Designing a minibinder for the UPF0102 protein MACH26_07440

A glutamate sits on a loop of the UPF0102 protein MACH26_07440 from Planctobacterium marinum, within reach of several positively charged side chains from a 66-residue minibinder. Around it, the site takes in other loops, strands and a helical surface. All structures and outcomes here come from a model that predicts structure, and no binding has been measured.

Target sequence: MISGMKARLNGIWAEKKARSYLIKQGLTFVSANYHCRWGEIDLIFKEQEQWVFVEVKSKLNRNFGDAEASYTKSKQQKLHKAIMFWLAQKQMNAELTSFRIDLLAINDKQISWHKNVY

Starting binder: MSIREENEKLKLEVFRLAKKSPKGRKLFRKFRKAYLKKVMKNGSLSDKEIAEEIRKLRKLEKKIKQ

Backbone model:
């Protein structure tokens, strides 16, 4: 329970830092913490004509090792499903929209912004 | 500029071009449907697959301009 609460608080902190950082980079904030039956989206922004879906990772809680590659595929599929549902709820045709998925990896000292990763 | 950045810029350029005509929208929709089916199945595209998508986008651009 204590470790679960600490991880949740770290995730909230990381998400707030990511949001502030991307706003300073010129992206327009749209929404946070979208949840649906198929998955979830951490942050949603707009940059010009493009929707930017952002996954936020705390470096304290992330490994980029090969052992997570198959798990990452399932998570990526769920993210794409959540994006499709979000677009549909906004009455947008995914086949006629432009979007990308970015990753922000964050710790106390560093932000690593990786564009169009999925 | 990385291959994923090149893909993203080209995708946006072709999207903007495609929106200008019914022909462009129809062709882009067909291209987009195939792309979405692939990522929904596989989760993402590998670097090799991104290179293939760039080639497809350039071909699509030429078709729209015809």
């Amino acid at each position: 329970m204590i470790s679960g609460m600490k991880a949740r608080l770290n995730g909230i902190w990381a998400e707030k830092k990511a949001r502030s950082y991307l706003i300073k980079q010129g992206l327009t904030f749209v929404s946070a913490n979208y949840h649906c039956r198929w998955g979830e989206i951490d942050l949603i922004f707009k940059e010009q004509e493009q929707w930017v879906f952002v996954e936020v990772k705390s470096k304290l809680n992330r490994n980029f090792g090969d052992a997570e590659a198959s798990y990452t595929k399932s998570k990526q599929q769920k993210l794409h499903k959540a994006i499709m549902f979000w677009l549909a709820q906004k009455q947008m045709n995914a086949e006629l929209t432009s979007f990308r998925i970015d990753l922000l990896a964050i710790n106390d000292k560093q932000i690593s912004w990786h564009k169009n990763v999925y | 500029m990385s291959i994923r950045e090149e893909n993203e810029k080209l995708k946006l350029e072709v999207f903007r071009l495609a929106k200008k005509s019914p022909k462009g929208r129809k062709l882009f929709r067909k291209f987009r449907k195939a792309y979405l089916k692939k990522v929904m199945k596989n989760g993402s595209l590998s670097d090799k697959e991104i290179a293939e998508e760039i080639r497809k986008l350039r071909k699509l651009e030429k078709k729209i301009k015809q």

That glutamate is the target's Glu95. The binder's second helix lies against it and continues to the target's His80 and Met84, while the first helix faces the target's Glu49, Ser98 and Asn116. Each candidate makes one replacement in the parent, meaning the best design so far, and is compared with it.

1. What does R32P do in the second helix? Prediction: the candidate binds far more weakly and is dropped. The parent's Arg32 rests against the target's Glu95 and hydrogen bonds to the backbone of Thr97. With proline, the model finds no reliable placement for the binder. Proline cannot donate that bond and tends to disrupt helices, and either could be the cause.

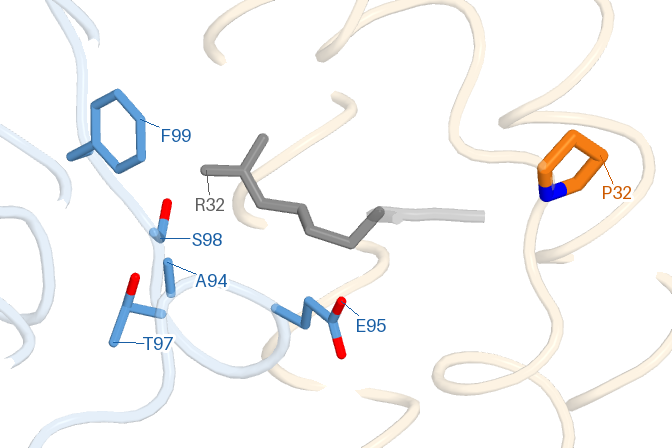
R32P beside the target's Glu95 and Thr97, with the old side chain gray, the new one orange and target residues blue. The close-ups each come from a single predicted structure, whose polar contacts are dashed; the discussion ignores those that don't recur across predictions.

2. How does F15W fare in the first helix? Prediction: it binds more tightly and becomes the parent. Phe15 lies against the target's Leu96, Thr97 and Ser98. Tryptophan keeps the Ser98 contact, trades the Thr97 contact for one with Glu49, and hydrogen bonds to the backbone of Leu96. Its ring NH, which phenylalanine lacks, probably helps by letting one side chain both cover the surface and donate a bond.

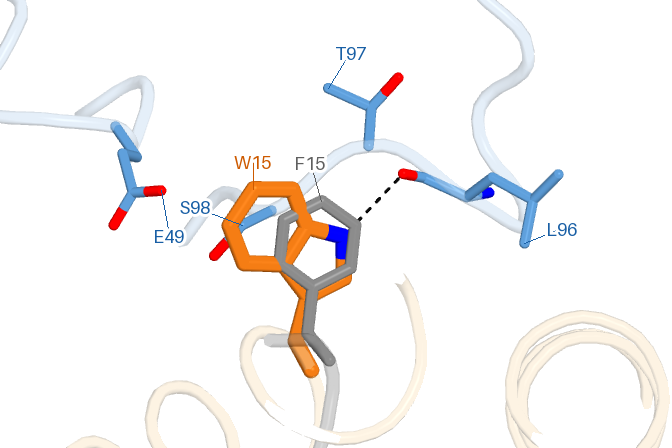
F15W with the target's Glu49, Leu96, Thr97 and Ser98.

3. What comes of K19R, near the end of the first helix? Prediction: this is a much poorer binder, so lysine stays. Lys19 forms a salt bridge with the target's Glu49, whereas the arginine candidate has no dependable bound structure. Both residues are positive, and the contacts do not explain so large a difference.

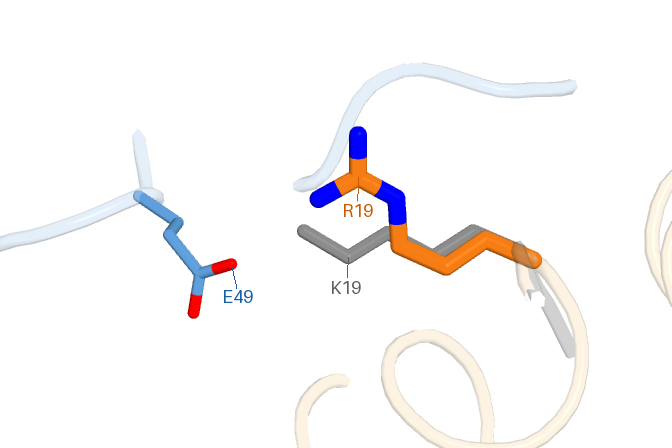
K19R next to the target's Glu49.

4. What happens with N42I, at the end of the second helix? Prediction: it binds more weakly and is set aside. Asparagine and isoleucine both only graze the target's Lys73 and Gln77, polar neighbors that offer little to a hydrophobic side chain. Farther away, the binder's Asn7 loses its hydrogen bond to the target's Asn116. That loss may contribute, though its link to position 42 is unclear.

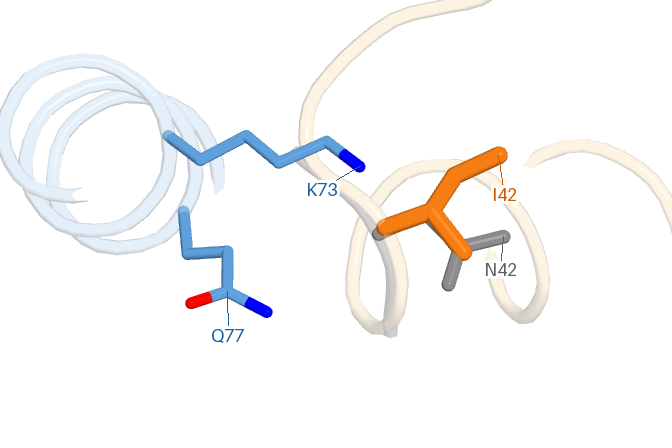
N42I near the target's Lys73 and Gln77.

5. What is the effect of R32K in the second helix? Prediction: binding is far weaker, and Arg32 remains. In this parent, the arginine touches the target's Glu95 and Phe99 and bonds to the Thr97 backbone. Lysine keeps the charge and suits a helix, yet gives no convincing complex. Taken with the proline result, this suggests a need for arginine's reach and its flat tip of hydrogen bond donors.

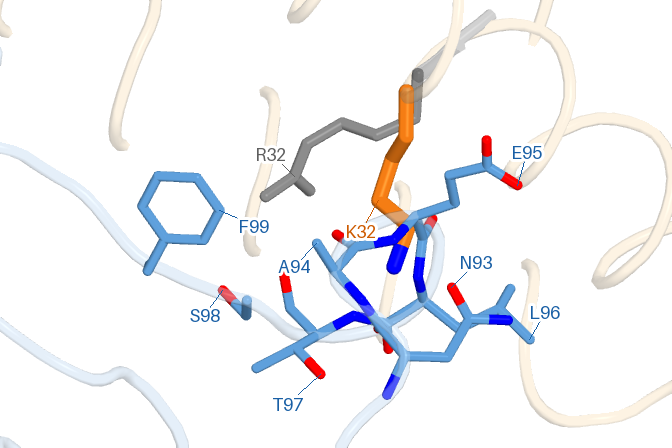
R32K with the target's Glu95, Thr97 and Phe99.

6. How does R29L compare, one turn earlier? Prediction: it is a much poorer binder and goes no further. Arg29 lies against the target's Glu95 and Leu96 and forms a salt bridge with Glu95. The leucine candidate cannot be placed with confidence. Leucine might suit Leu96, but it offers nothing to the glutamate's negative charge, which may account for the result.

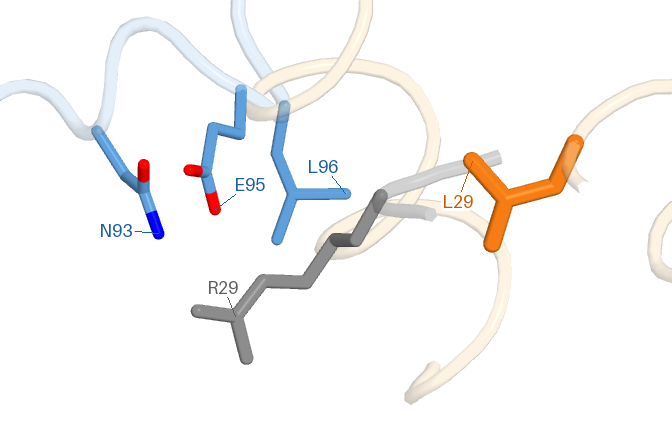
R29L beside the target's Glu95 and Leu96.

7. What does M40P do late in the second helix? Prediction: the candidate binds far more weakly, and methionine is kept. Met40 spreads across the target's His80, Lys81 and Met84. Proline leaves the bound position uncertain, plausibly because it is too short to cover this patch and strains the helix as well.

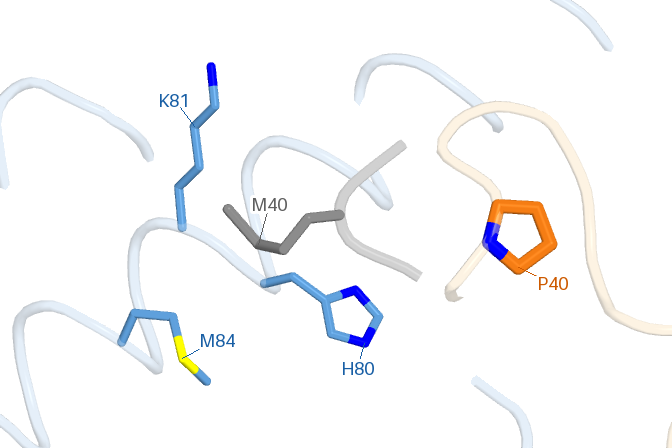
M40P facing the target's His80, Lys81 and Met84.

8. And M40E, at the same position? Prediction: this too is a far poorer binder and is discarded. Glutamate fits a helix and could in principle pair with the target's Lys81, but no reliable complex emerges. Both replacements remove a long nonpolar side chain, so the surface formed by the target's His80, Lys81 and Met84 appears to favor hydrophobic cover.

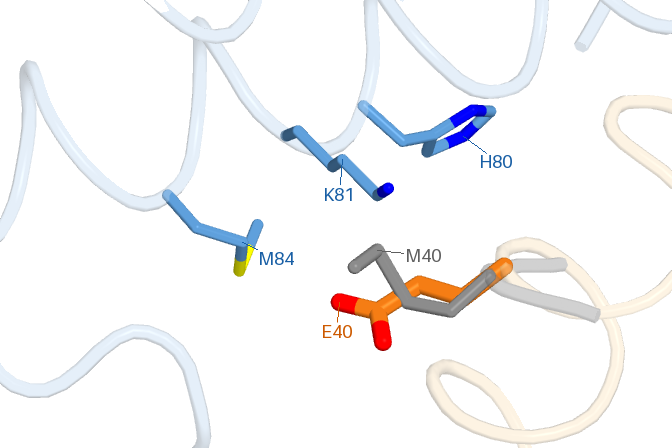
M40E against the target's His80, Lys81 and Met84.

9. What follows from W15L in the first helix? Prediction: it binds much more weakly, so Trp15 stays. Tryptophan contacts the target's Glu49 and Ser98 and bonds to the Leu96 backbone, while leucine yields no trustworthy arrangement. Phenylalanine also lacks that bond and still forms an interface, so the broad aromatic face probably matters in its own right.

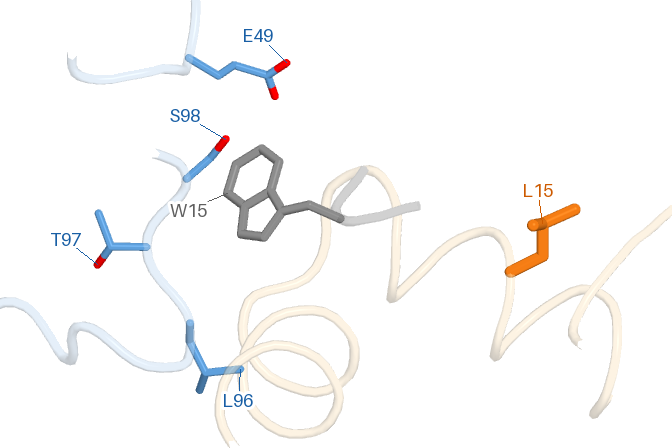
W15L with the target's Glu49, Leu96 and Ser98.

10. How does G43S fare in the loop after the second helix? Prediction: it is a much poorer binder, and glycine is retained. The backbone of Gly43 hydrogen bonds to the target's His80. With serine, the model cannot settle on a bound structure. The turn may need a backbone shape that only glycine adopts easily, or it may lack room for a side chain.

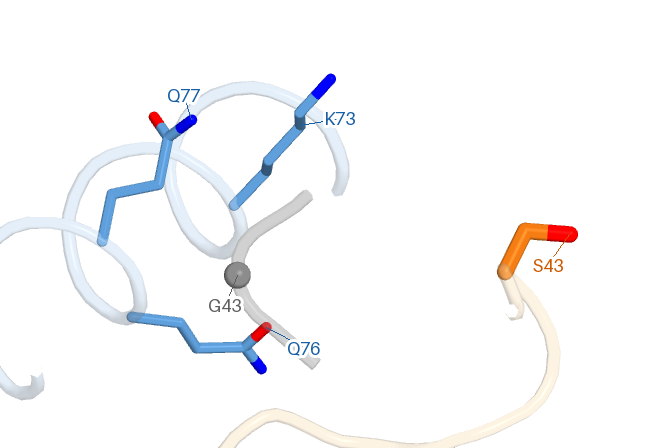
G43S near the target's Lys73, Gln76 and Gln77.

11. What does L12Y do in the middle of the first helix? Prediction: it binds far more tightly and becomes the parent, with Trp15 carried along. Leu12 only brushes the target's Gln50 and Ser98. Tyrosine lies against both, plus Gln48 and Glu49, and hydrogen bonds to Gln48 and the Glu49 backbone. The binder's Arg16 gives up its own bond to Gln48. The gain probably comes from a ring that fills underused space and carries a hydroxyl suited to these polar surroundings.

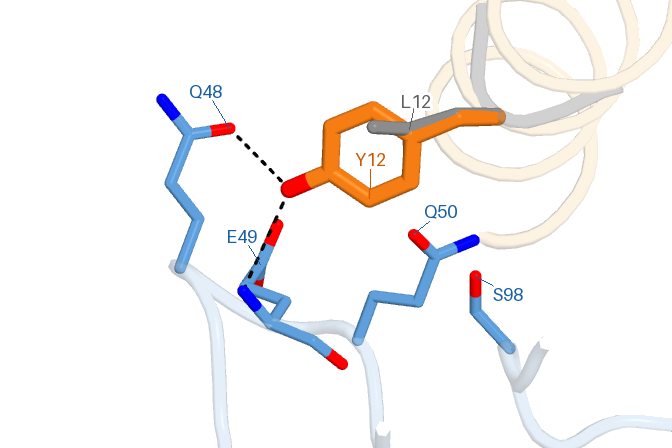
L12Y with the target's Gln48, Glu49, Gln50 and Ser98.

12. What comes of R4E, at the start of the first helix? Prediction: binding is far weaker, and the replacement is dropped. Arg4 bonds through its own backbone to the target's Asn116, and also bonds to the backbone of Val117. The glutamate candidate has no dependable placement. Backbone carbonyls pair with donors such as arginine, so a negative acceptor is probably a poor match here.

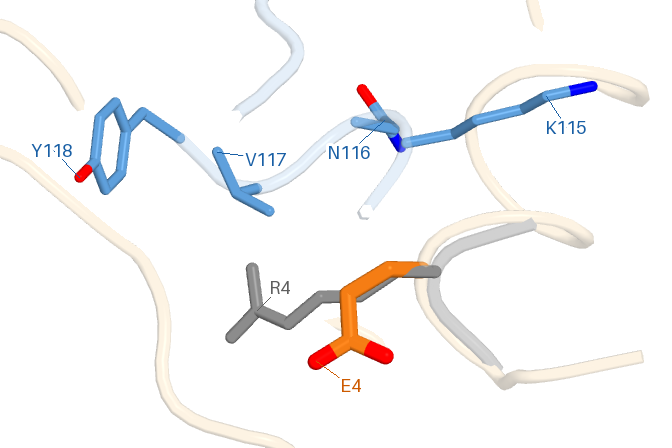
R4E beside the target's Asn116, Val117 and Tyr118.

13. What is the effect of K26E, early in the second helix? Prediction: it binds about as tightly as the parent, which stays in place. Neither lysine nor glutamate makes a lasting contact with the target, which likely explains why reversing the charge matters so little. The binder's Arg29 picks up a contact with the target's Leu96, to no clear benefit.

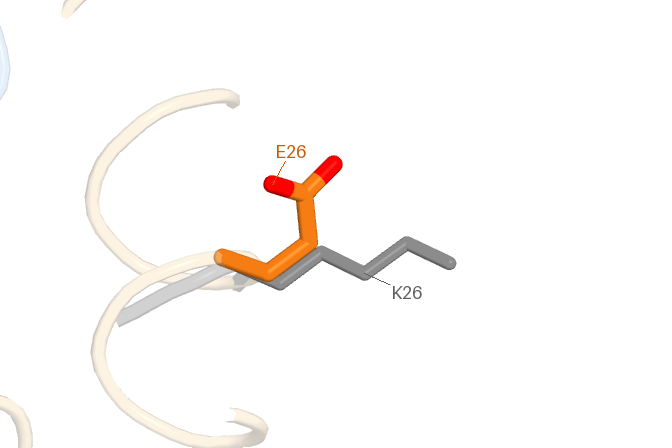
K26E, with no target residue close enough to be drawn.

14. How does E8Y compare in the first helix? Prediction: it is an equally good binder, more or less, and is not carried forward. Glu8 hydrogen bonds to the target's Gln50, forms a salt bridge with Arg100, and rests against Arg100 and Asn116. Tyrosine gives up both polar links but lies against Arg100, Lys115 and Asn116. Elsewhere, the binder's Arg4 gains a bond to the target's Asn116 backbone, and its Glu5 pairs with the target's Lys115. Meanwhile its Tyr12 loses contact with the target's Ser98, and its Tyr35 loses a bond to the target's Tyr118 backbone. The gains and losses seem to cancel.

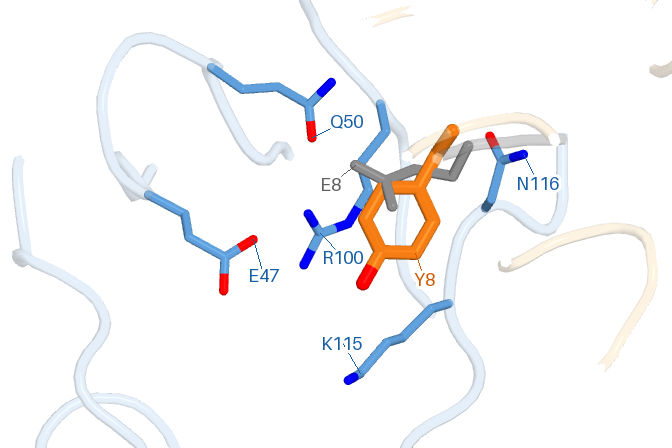
E8Y with the target's Gln50, Arg100, Lys115 and Asn116.

15. What happens with Y12R in the first helix? Prediction: the candidate binds much more weakly, so tyrosine stays. Arginine might be expected to pair with the target's Glu49, but the model produces no convincing complex. Tyr12's fit against the target's Gln48, Glu49, Gln50 and Ser98 may depend on a rigid ring that a flexible, charged chain cannot imitate.

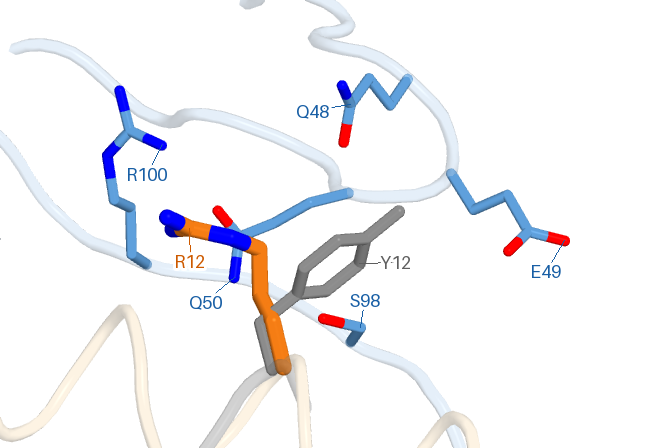
Y12R facing the target's Gln48, Glu49, Gln50 and Ser98.

16. What does K33R do in the second helix? Prediction: binding is essentially unchanged, and the parent keeps its lysine. Lys33 leans on the target's Glu95. Arginine does the same and adds a salt bridge, while the binder's Arg29 gains a contact with the target's Leu96. Another charge pair may be worth little when the glutamate already has several positive neighbors.

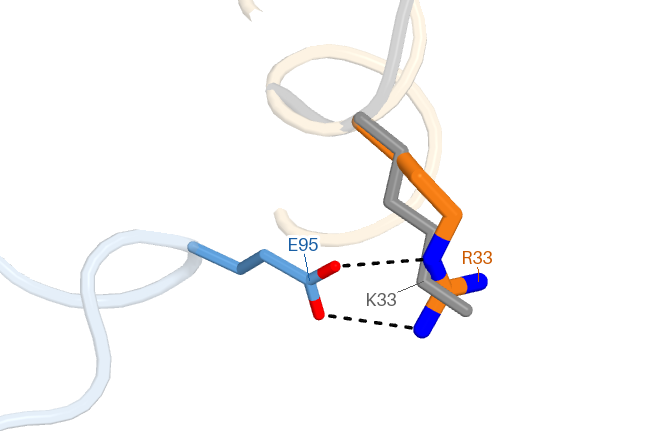
K33R next to the target's Glu95.

17. How does Y12Q fare in the first helix? Prediction: it is a far poorer binder and is set aside. Glutamine could in principle mimic Tyr12's hydrogen bonds to the target's Gln48 and the Glu49 backbone, yet its complex remains uncertain. Nonpolar leucine allows an interface here, while polar arginine and glutamine give no reliable one. This suggests that nonpolar bulk matters, with tyrosine adding reach and a hydroxyl.

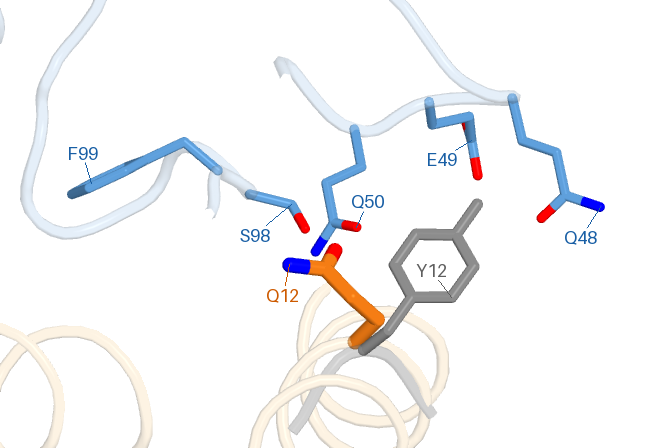
Y12Q with the target's Gln48, Glu49, Gln50 and Ser98.

The best design is candidate 11, which carries F15W and L12Y. It is predicted to bind far more tightly than the starting binder, and its interface is modelled with confidence.

Final binder: MSIREENEKLKYEVWRLAKKSPKGRKLFRKFRKAYLKKVMKNGSLSDKEIAEEIRKLRKLEKKIKQ

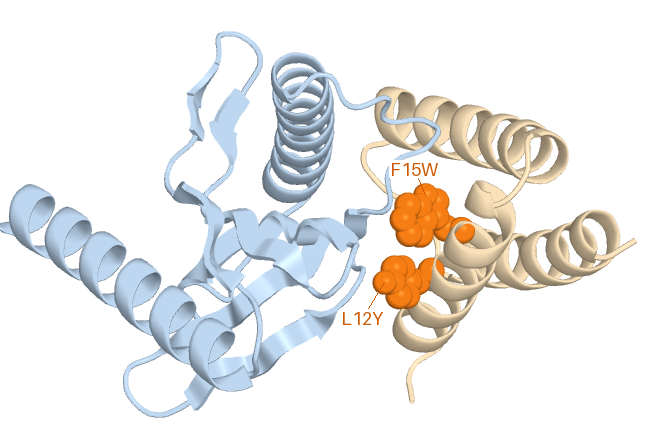
The whole final complex, with the target pale blue, the binder pale orange and the replaced side chains, Tyr12 and Trp15, as orange spheres.

So what does this target want from a binder? On the first helix, the predictions favor aromatic side chains that can also hydrogen bond: Tyr12 against the target's Gln48 to Gln50, and Trp15 against its Ser98 and the Leu96 backbone. They also favor the binder's Arg4 beside the target's Val117 backbone, and its Lys19 opposite the target's Glu49.

On the second helix, they favor arginine at positions 29 and 32 around the target's Glu95, with Arg32 reaching the backbone of that loop. Beyond these, the binder's Met40 supplies nonpolar cover for the target's helix around His80, and its Gly43 suits the following loop. The replacements tried at positions 8, 26 and 33 make little predicted difference.

The predictions argue against proline at 32 or 40, glutamate at 4 or 40, leucine at 15 or 29, flexible polar chains at 12, isoleucine at 42 and serine at 43. Even exchanging lysine and arginine is predicted to weaken binding greatly at 19 and 32, so keeping the charge is not enough at those positions.